The target is the Rho GTPase-activating protein gacHH of Dictyostelium discoideum, represented by this sequence: SNKESLPFRRDVIEKVINHLRENSLDTEGIFRLSGNMESVRGIVKSFAHGEPNLSFEVHNISNALKHYLRSLDPPLIPYEFFLMLLDARKNEDAETIRNIFWKIPSDNRVVLTLLVDLMVKISENSNVNKMNSKNLSIVFGPTILKPRTPTLDRMALMTETQLQCGIIQTFIEDFHYIF

The starting binder is an antibody Fv: VH: EVQLVESGGDLVQPGGSLRLSCAASGFTFSSYWMNWVRQAPGKGLEWVSFISDDSSVIYYADSVKGRFTISRDNAKKSLYLQMTSLRAEDTAVYYCARDDWEYFDLWGQGTLVTVSS VL: EIVMTQSPATLSVSPGERATLSCRASQSVGSDLAWYQQKPGQAPRRLIYGASTRATGIPARFSGSGSGTEFTLTISSLQSEDFAIYYCQQYYDWPPTFGGGTKVEIK

The two are predicted to dock like this:
């Protein structure tokens, strides 16, 4: 596998999210359970080339999306929004979070909306799939919201991680207000 | 066989340090979120710390924040708890526990930590 | 943090009879509640999750019910191997918290 960052491909992400919306809502542990790593790497390469191969078991597709989003540089939520969002979450200020969301570039906003809508749908079926808003926030907090320069301070890292997860949880729980 | 085995429990003085280890076998360790849970003698269960599969998300109980550090080594299938500034109230059997969707489906046998002068 | 309160602290029941254990949360936890069994000298064992779903391999005599703030574990026909301490645990929010336990003694 490569350690290199991957380009943002809105059309690919949309196709993958739509596929998961159709096929993952009843899947236990979706986004949390591992896939076959060889398959996942191949799928991620297909995303990067703009030709998503979705002929795999759903866990391989969800893991590929997760890995693809982690490999984006800049990340899905651009670096300049990181500290603003964390500060707004620290102050429990959903209105400011909403205002910041609408300043994010439009392609990123569309993808983020589709991704969070998928998370809402998954969480609404959590009695079946076991992925409530708290679980999904753990998966996606550090995946789509990350600093340009990671801190080396262990206490600061713990605080940042909690805020990252809280922002995603706010997105899911207040979806209709924010999006 | 699917199991978790803790080690490193010992008798230590207040203010001391100790490192607990948990060895996993029989399952894909790197796919699971992991926890430490403790039980003081004659008392109930208390959650201590959480770490996600790739270590990107970590949580601590308020009672141990700043003193305990959870970590994992997926290549060695091992979970760790580094404890510092130990207090008498940290005396407990420490369990490592596999996280199965928010609850704990696999527990080790526990390792006893005693903090006494 | 969410406080879990179990009652009674000790329950004495004859073999073959019904045992009913209660767990109350200080705020709603929906159905995000698990029950564990702990026998002397052993680690806890998962019995129930999702308030009412038996874990794999758990006998049908164990059943869970409730939602929100009030939960019950029922053992419909107590067997000699069922004497143990039983804990409830919410996993709705951080930190996960356990009840104080109910010790079930065979009369």
């Amino acid at each position: 596998s490569n350690k290199e960052s991957l380009p943002f491909r809105r059309d690919v992400i949309e196709k993958v999210i739509n596929h998961l919306r159709e096929n993952s809502l009843d899947t236990e542990g979706i986004f949390r359970l591992s896939g076959n790593m060889e398959s996942v790497r191949g799928i991620v390469k297909s995303f990067a080339h703009g030709e998503p191969n979705l002929s795999f078991e759903v866990h391989n597709i969800s893991n590929a999306l997760k890995h693809y989003l982690r490999s984006l540089d800049p990340p899905l939520i651009p670096y300049e929004f990181f500290l603003m969002l964390l500060d707004a979450r620290k102050n429990e200020d959903a209105e400011t979070i909403r205002n910041i969301f609408w300043k994010i570039p439009s392609d990123n906003r569309v993808v983020l909306t589709l991704l969070v809508d998928l998370m809402v749908k998954i969480s609404e079926n959590s009695n079946v799939n076991k992925m409530n808003s708290k679980n999904l926030s753990i998966v996606f907090g550090p995946t789509i919201l990350k600093p340009r320069t990671p801190t080396l301070d262990r206490m600061a890292l713990m605080t940042e991680t909690q805020l990252q997860c809280g922002i995603i949880q706010t997105f899911i729980e207040d979806f209709h207000y924010i999006f | 066989e699917v199991q978790l085995v803790e080690s490193g429990g010992d008798l230590v003085q207040p203010g001391g340090s100790l490192r607990l280890s948990c060895a996993a076998s029989g399952f894909t360790f790197s796919s699971y979120w992991m926890n430490w849970v403790r039980q003081a003698p004659g008392k109930g269960l208390e959650w201590v710390s959480f770490i996600s599969d790739d270590s990107s998300v970590i949580y601590y109980a308020d009672s141990v924040k700043g003193r305990f550090t959870i970590s994992r080594d997926n290549a060695k299938k091992s979970l760790y708890l580094q404890m510092t500034s130990l207090r008498a109230e940290d005396t407990a059997v420490y369990y490592c526990a596999r996280d199965d969707w928010e609850y704990f489906d696999l527990w080790g046998q526990g390792t006893l930590v005693t903090v006494s002068s | 943090e969410i406080v879990m309160t179990q009652s009674p602290a000790t329950l004495s029941v004859s073999p073959g009879e019904r045992a009913t254990l209660s767990c109350r949360a200080s705020q709603s936890v929906g159905s995000d509640l698990a029950w564990y069994q702990q026998k002397p000298g052993q680690a806890p064992r998962r019995l129930i999750y999702g308030a009412s779903t038996r874990a794999t391999g758990i006998p049908a005599r164990f059943s869970g019910s409730g939602s929100g703030t009030e939960f019950t574990l029922t053992i419909s026909s107590l067997q000699s191997e069922d004497f143990a301490i039983y804990y409830c645990q919410q996993y709705y929010d951080w930190p996960p918290t356990f009840g104080g336990g109910t010790k079930v003694e065979i009369k």

The site combines target loops around Arg32 and Lys130 with helical surfaces bearing Lys134, Ile138, Pro142 and Met158. At the outset, heavy Asp99 forms a salt bridge with target Arg32, while heavy Trp33, heavy Phe50, heavy Val57 and light Trp94 surround target Ile138. Binder residues are labelled heavy or light, and numbering runs sequentially along each chain instead of following an antibody scheme. All structures and effects on binding described here are computed, and none comes from an experiment.

The first design carries heavy p.Ser31Tyr, replacing a CDR-H1 serine that hydrogen-bonds to target Ser34. It is predicted to bind worse than the start, which remains the running best. The complex cannot be modelled reliably, so no new contacts can be read; a bulky ring may simply fit poorly beside this loop.

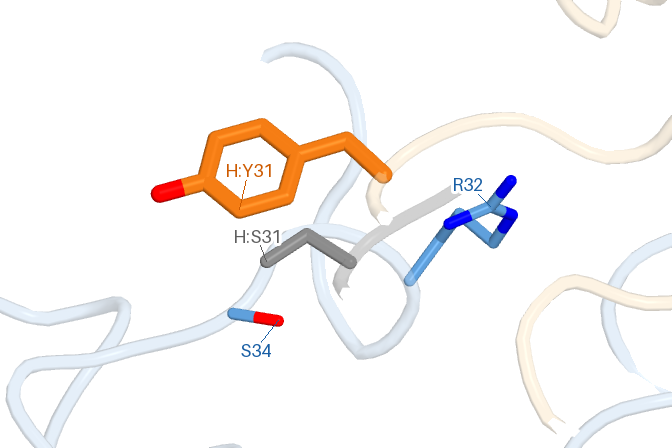
Heavy p.Ser31Tyr is shown near target Arg32 and Ser34, with the old side chain gray, the new one orange and target residues blue. Dashes in these pictures mark polar contacts in a single prediction; the text follows the consensus of the predictions, so the two can differ.

The second design combines heavy p.Ser31Thr + p.Phe50Trp + p.Asp100Glu. The outgoing residues respectively bond to target Ser34, rest against target Ile138 and graze target Arg32. It scores about level with the start and is set aside. Heavy Trp50 still meets target Ile138, while heavy Thr31 and Glu100 only brush target Arg32. Heavy Ile58 gains contacts as heavy Val57 loses some, so gains and losses may cancel.

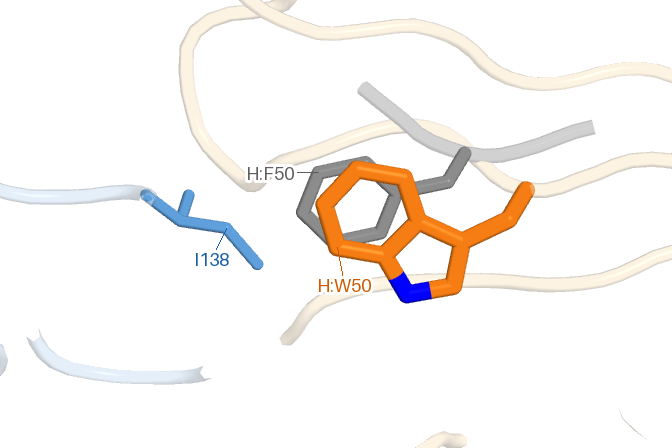
Heavy p.Phe50Trp is shown beside target Ile138.

Heavy p.Phe50Trp then appears alone, enlarging the CDR-H2 ring that lies against target Ile138. Predicted binding is essentially unchanged, and the swap is not kept. Tryptophan covers the same isoleucine, suggesting that phenylalanine already supplies the nonpolar surface this spot can use.

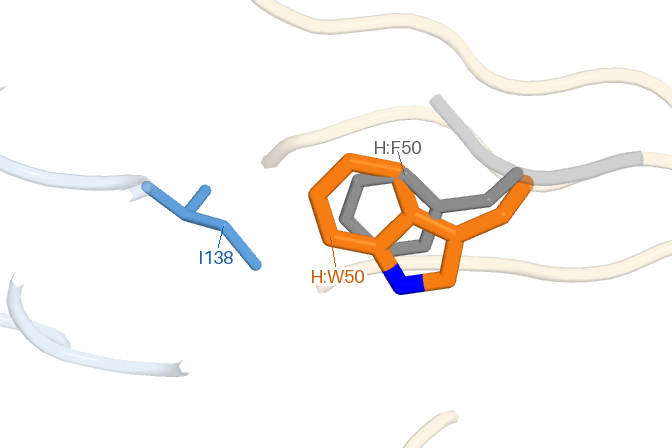
The lone swap heavy p.Phe50Trp is drawn with target Ile138.

Heavy p.Ile58Tyr alters a CDR-H2 residue in marginal contact with target Met158 and Thr161. The swap is predicted to boost binding, and this design becomes the running best. The tyrosine lies against target Arg154 and Met158, plausibly because its longer, flat side chain offers both flexible residues a surface to settle on.

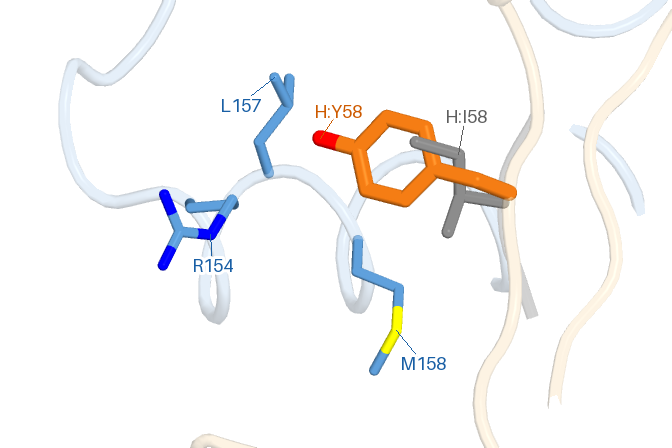
Heavy p.Ile58Tyr is shown among target Arg154, Leu157 and Met158.

The next design adds heavy p.Ser31Thr + p.Tyr58Phe + p.Asp99Trp + light p.Trp94Val. On the target, the old serine bonds to Ser34, the tyrosine meets Arg154 and Met158, the aspartate holds Arg32, and the tryptophan leans on Lys134. It scores far below the running best and is discarded. No trustworthy binding geometry emerges. Removing a salt bridge and shrinking a large aromatic side chain are plausible causes, but neither is isolated.

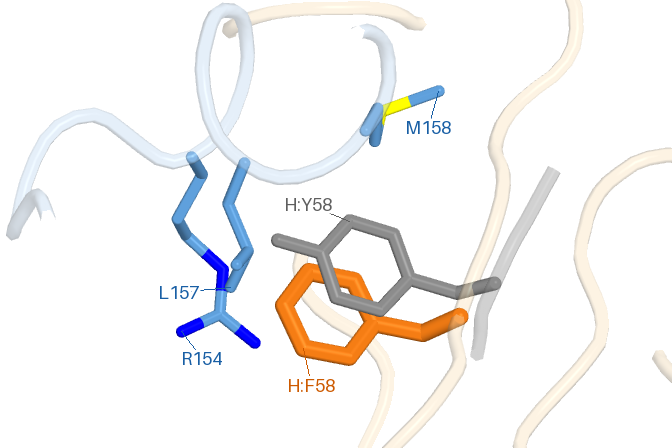
Heavy p.Tyr58Phe is drawn with target Arg154, Leu157 and Met158.

Heavy p.Val57Tyr + p.Trp101Leu replaces a valine nestled among target Ile138, Pro142, Thr161 and Cys165, and a CDR-H3 tryptophan lying along target Lys130. The pair is predicted to diminish binding sharply and is dropped. The binder's placement is again uncertain. Tyrosine may overfill the valine's niche, leucine may cover too little of the target loop, or both.

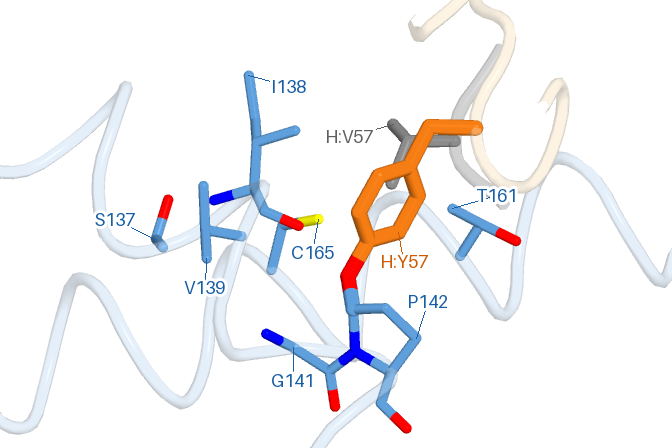
Heavy p.Val57Tyr is shown amid target residues including Ile138, Pro142, Thr161 and Cys165.

Another design brings together heavy p.Ser31Thr + p.Tyr58Ile + p.Asp100Glu + light p.Gly30Lys + p.Tyr91Trp. In the running best, these heavy residues respectively bond to target Ser34, contact target Arg154 and Met158, and pair with target Lys130. Light Gly30 has no stable partner, and light Tyr91 makes a backbone hydrogen bond with target Lys134. The design scores above the running best and replaces it, carrying all five swaps forward, including the return to heavy Ile58.

Light Trp91, in CDR-L3, now lies against target Lys134, and the unchanged heavy Glu102 gains hydrogen bonds to target Asn132 and Asn135. The three new heavy residues make only glancing contacts, and light Lys30 makes no lasting one. A broad indole against the lysine's hydrocarbon stem could help, although no single swap can take the credit.

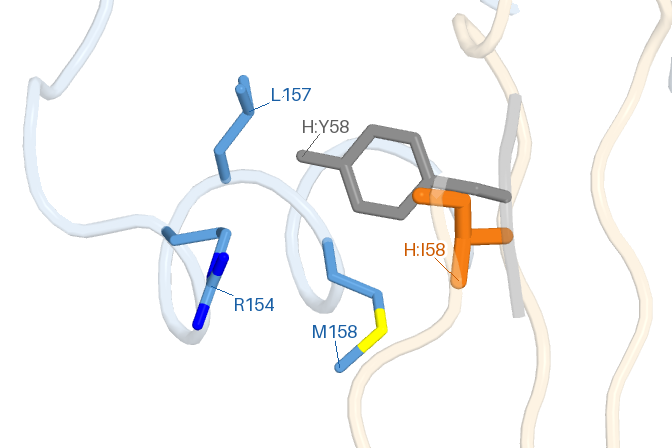
Heavy p.Tyr58Ile appears beside target Arg154, Leu157 and Met158.

Heavy p.Phe50Trp + light p.Trp91Tyr changes the rings resting on target Ile138 and Lys134, respectively. This design is predicted to bind worse and is not retained. Heavy Trp50 keeps its partner, while light Tyr91 trades packing for backbone hydrogen bonds with target Asn132 and Lys134. Heavy Val57 and Asp99 also lose contacts. Because the heavy swap is neutral alone in the starting binder, suspicion falls on the loss of light Trp91, though the backgrounds differ.

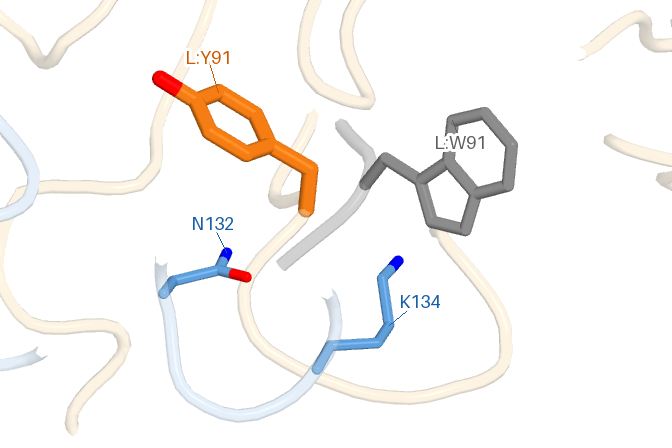
Light p.Trp91Tyr is shown with target Asn132 and Lys134.

Heavy p.Thr31Asn + p.Gly66Asp + p.Glu102Asp follows. The threonine skims target Ser34 and the framework glycine skims target Met155; the CDR-H3 glutamate bonds to target Asn132 and Asn135 and forms a salt bridge with target Lys134. Together the swaps are predicted to boost binding, and all three enter the running best. Heavy Asn31 restores a hydrogen bond to target Ser34, heavy Asp66 remains peripheral, and heavy Asp102 keeps the glutamate's polar partners. The regained bond or a shorter, less flexible acid could account for the gain.

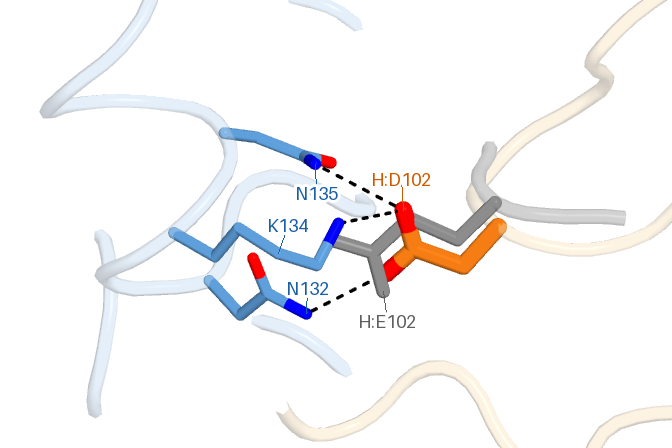
Heavy p.Glu102Asp is drawn among target Asn132, Lys134 and Asn135.

Light p.Trp94Phe changes a CDR-L3 ring that spans target Lys134 and Ile138. The design scores below the running best, so tryptophan stays. Phenylalanine reaches only the isoleucine, which suggests that the larger ring is useful for covering both residues, about one helical turn apart.

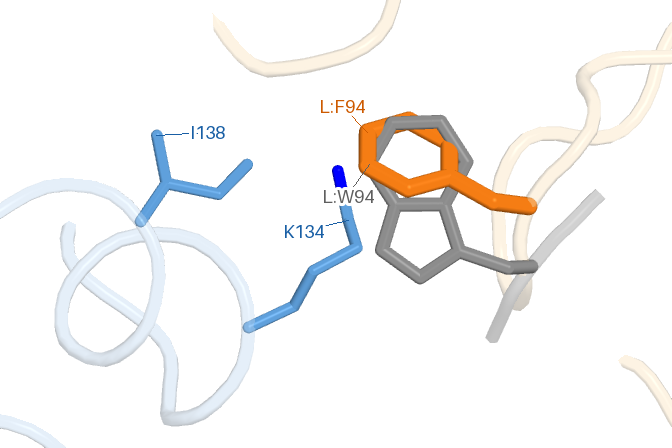
Light p.Trp94Phe is shown against target Lys134 and Ile138.

Heavy p.Glu100Lys + light p.Lys30Arg + p.Gly50Asp alters three residues without persistent target contacts. Predicted binding hardly moves, and the running best stands. Light Asp50 forms a salt bridge with target Lys130, heavy Lys100 grazes target Arg32, and light Arg30 remains free. The new ion pair may barely repay the cost of shedding water, or another swap may offset it.

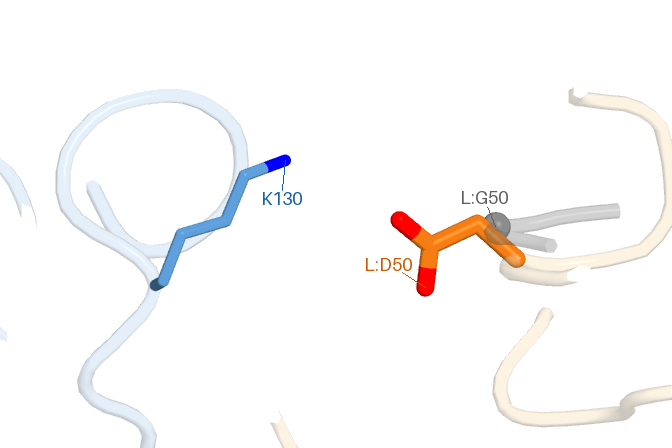
Light p.Gly50Asp appears next to target Lys130.

Heavy p.Arg98Lys + light p.Gly50Tyr changes CDR-H3 and CDR-L2 residues that likewise lack a stable target partner. The design scores on a par with the running best and is left behind. Heavy Lys98 stays unengaged, while light Tyr50 bonds to target Ser126 and rests on target Asn127. Heavy Trp101, however, loses touch with target Gly29, Arg32 and Leu33, perhaps cancelling any benefit.

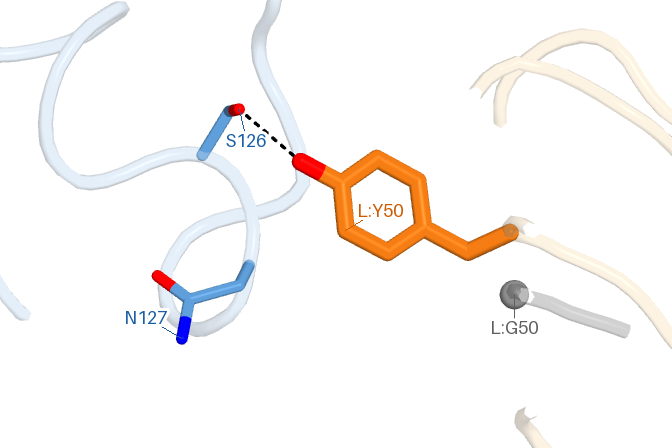
Light p.Gly50Tyr is drawn with target Ser126 and Asn127.

In heavy p.Asn31Thr + p.Ser52Thr + p.Tyr103Ala, the outgoing asparagine bonds to target Ser34, the serine brushes target Ile138, and the tyrosine has no lasting contact. The design is predicted to bind about as well as the running best, which is retained. Both threonines touch the target only lightly, and heavy Ala103 finds no partner. The bond to target Ser34 thus seems dispensable, at least alongside these swaps.

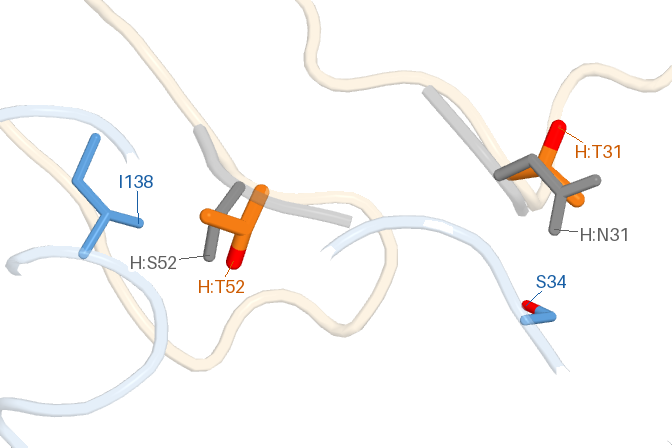
Heavy p.Asn31Thr + p.Ser52Thr is shown with target Ser34 and Ile138.

Light p.Lys30Arg, on its own, exchanges one positive side chain for another at a CDR-L1 position with no consistent target contact. It is predicted to diminish binding, and lysine is kept. Arginine also fails to engage the target, so its own contacts do not explain the result. Elsewhere, heavy Thr69, Trp101 and Asp102 lose contacts while heavy Asn31 and Asp54 gain some.

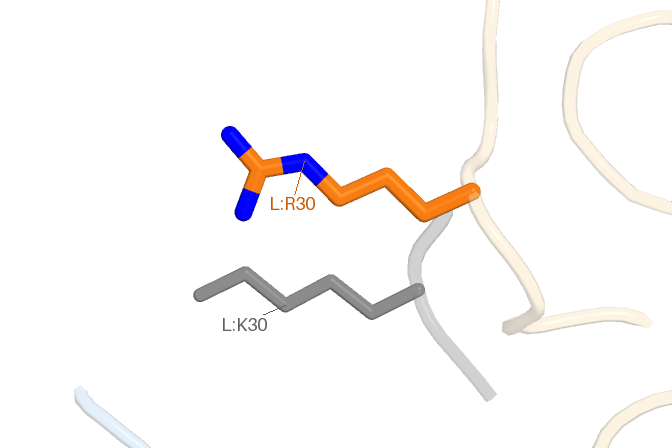
Light p.Lys30Arg is shown with no target residue near enough to draw.

The overall best design differs from the start by heavy p.Ser31Asn + p.Gly66Asp + p.Asp100Glu + p.Glu102Asp + light p.Gly30Lys + p.Tyr91Trp. It is predicted to bind far better than the start, and its interface is modelled with confidence.

Its sequence is: VH: EVQLVESGGDLVQPGGSLRLSCAASGFTFSNYWMNWVRQAPGKGLEWVSFISDDSSVIYYADSVKDRFTISRDNAKKSLYLQMTSLRAEDTAVYYCARDEWDYFDLWGQGTLVTVSS VL: EIVMTQSPATLSVSPGERATLSCRASQSVKSDLAWYQQKPGQAPRRLIYGASTRATGIPARFSGSGSGTEFTLTISSLQSEDFAIYYCQQWYDWPPTFGGGTKVEIK

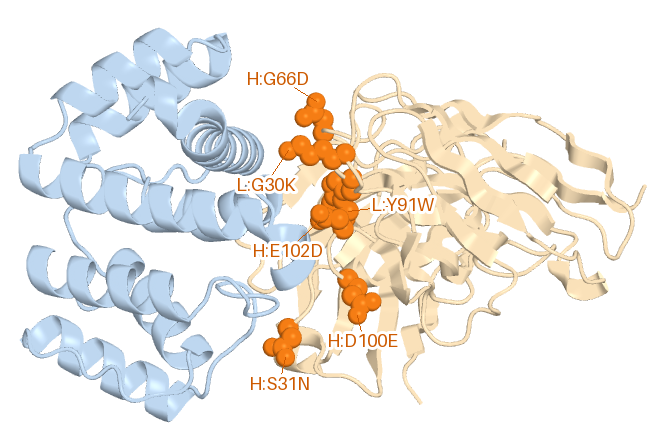
The whole complex shows the target in pale blue and the binder in pale orange, with side chains that differ from the start as orange spheres.

The predictions favor a nonpolar core flanked by acidic side chains. Heavy Trp33, an aromatic ring at heavy 50 and the compact heavy Val57 gather around target Ile138, while tryptophans at light 91 and 94 cover target Lys134. Heavy Asp99 pairs with target Arg32, heavy Trp101 bridges the two target loops, and an acid at heavy 102 engages target Asn132, Lys134 and Asn135. Heavy 31 accepts small polar residues. Tyrosine at heavy 58 helps in the starting binder, although the best design does without it.

Single swaps argue against tyrosine at heavy 31, phenylalanine at light 94 and, for unclear reasons, arginine at light 30. The largest predicted losses come from combinations that disturb heavy Val57 and Trp101, or heavy Asp99 and light Trp94, so these residues are best preserved even though the blame cannot be apportioned. Extra contacts from light 50 bring no net predicted gain in the combinations tried.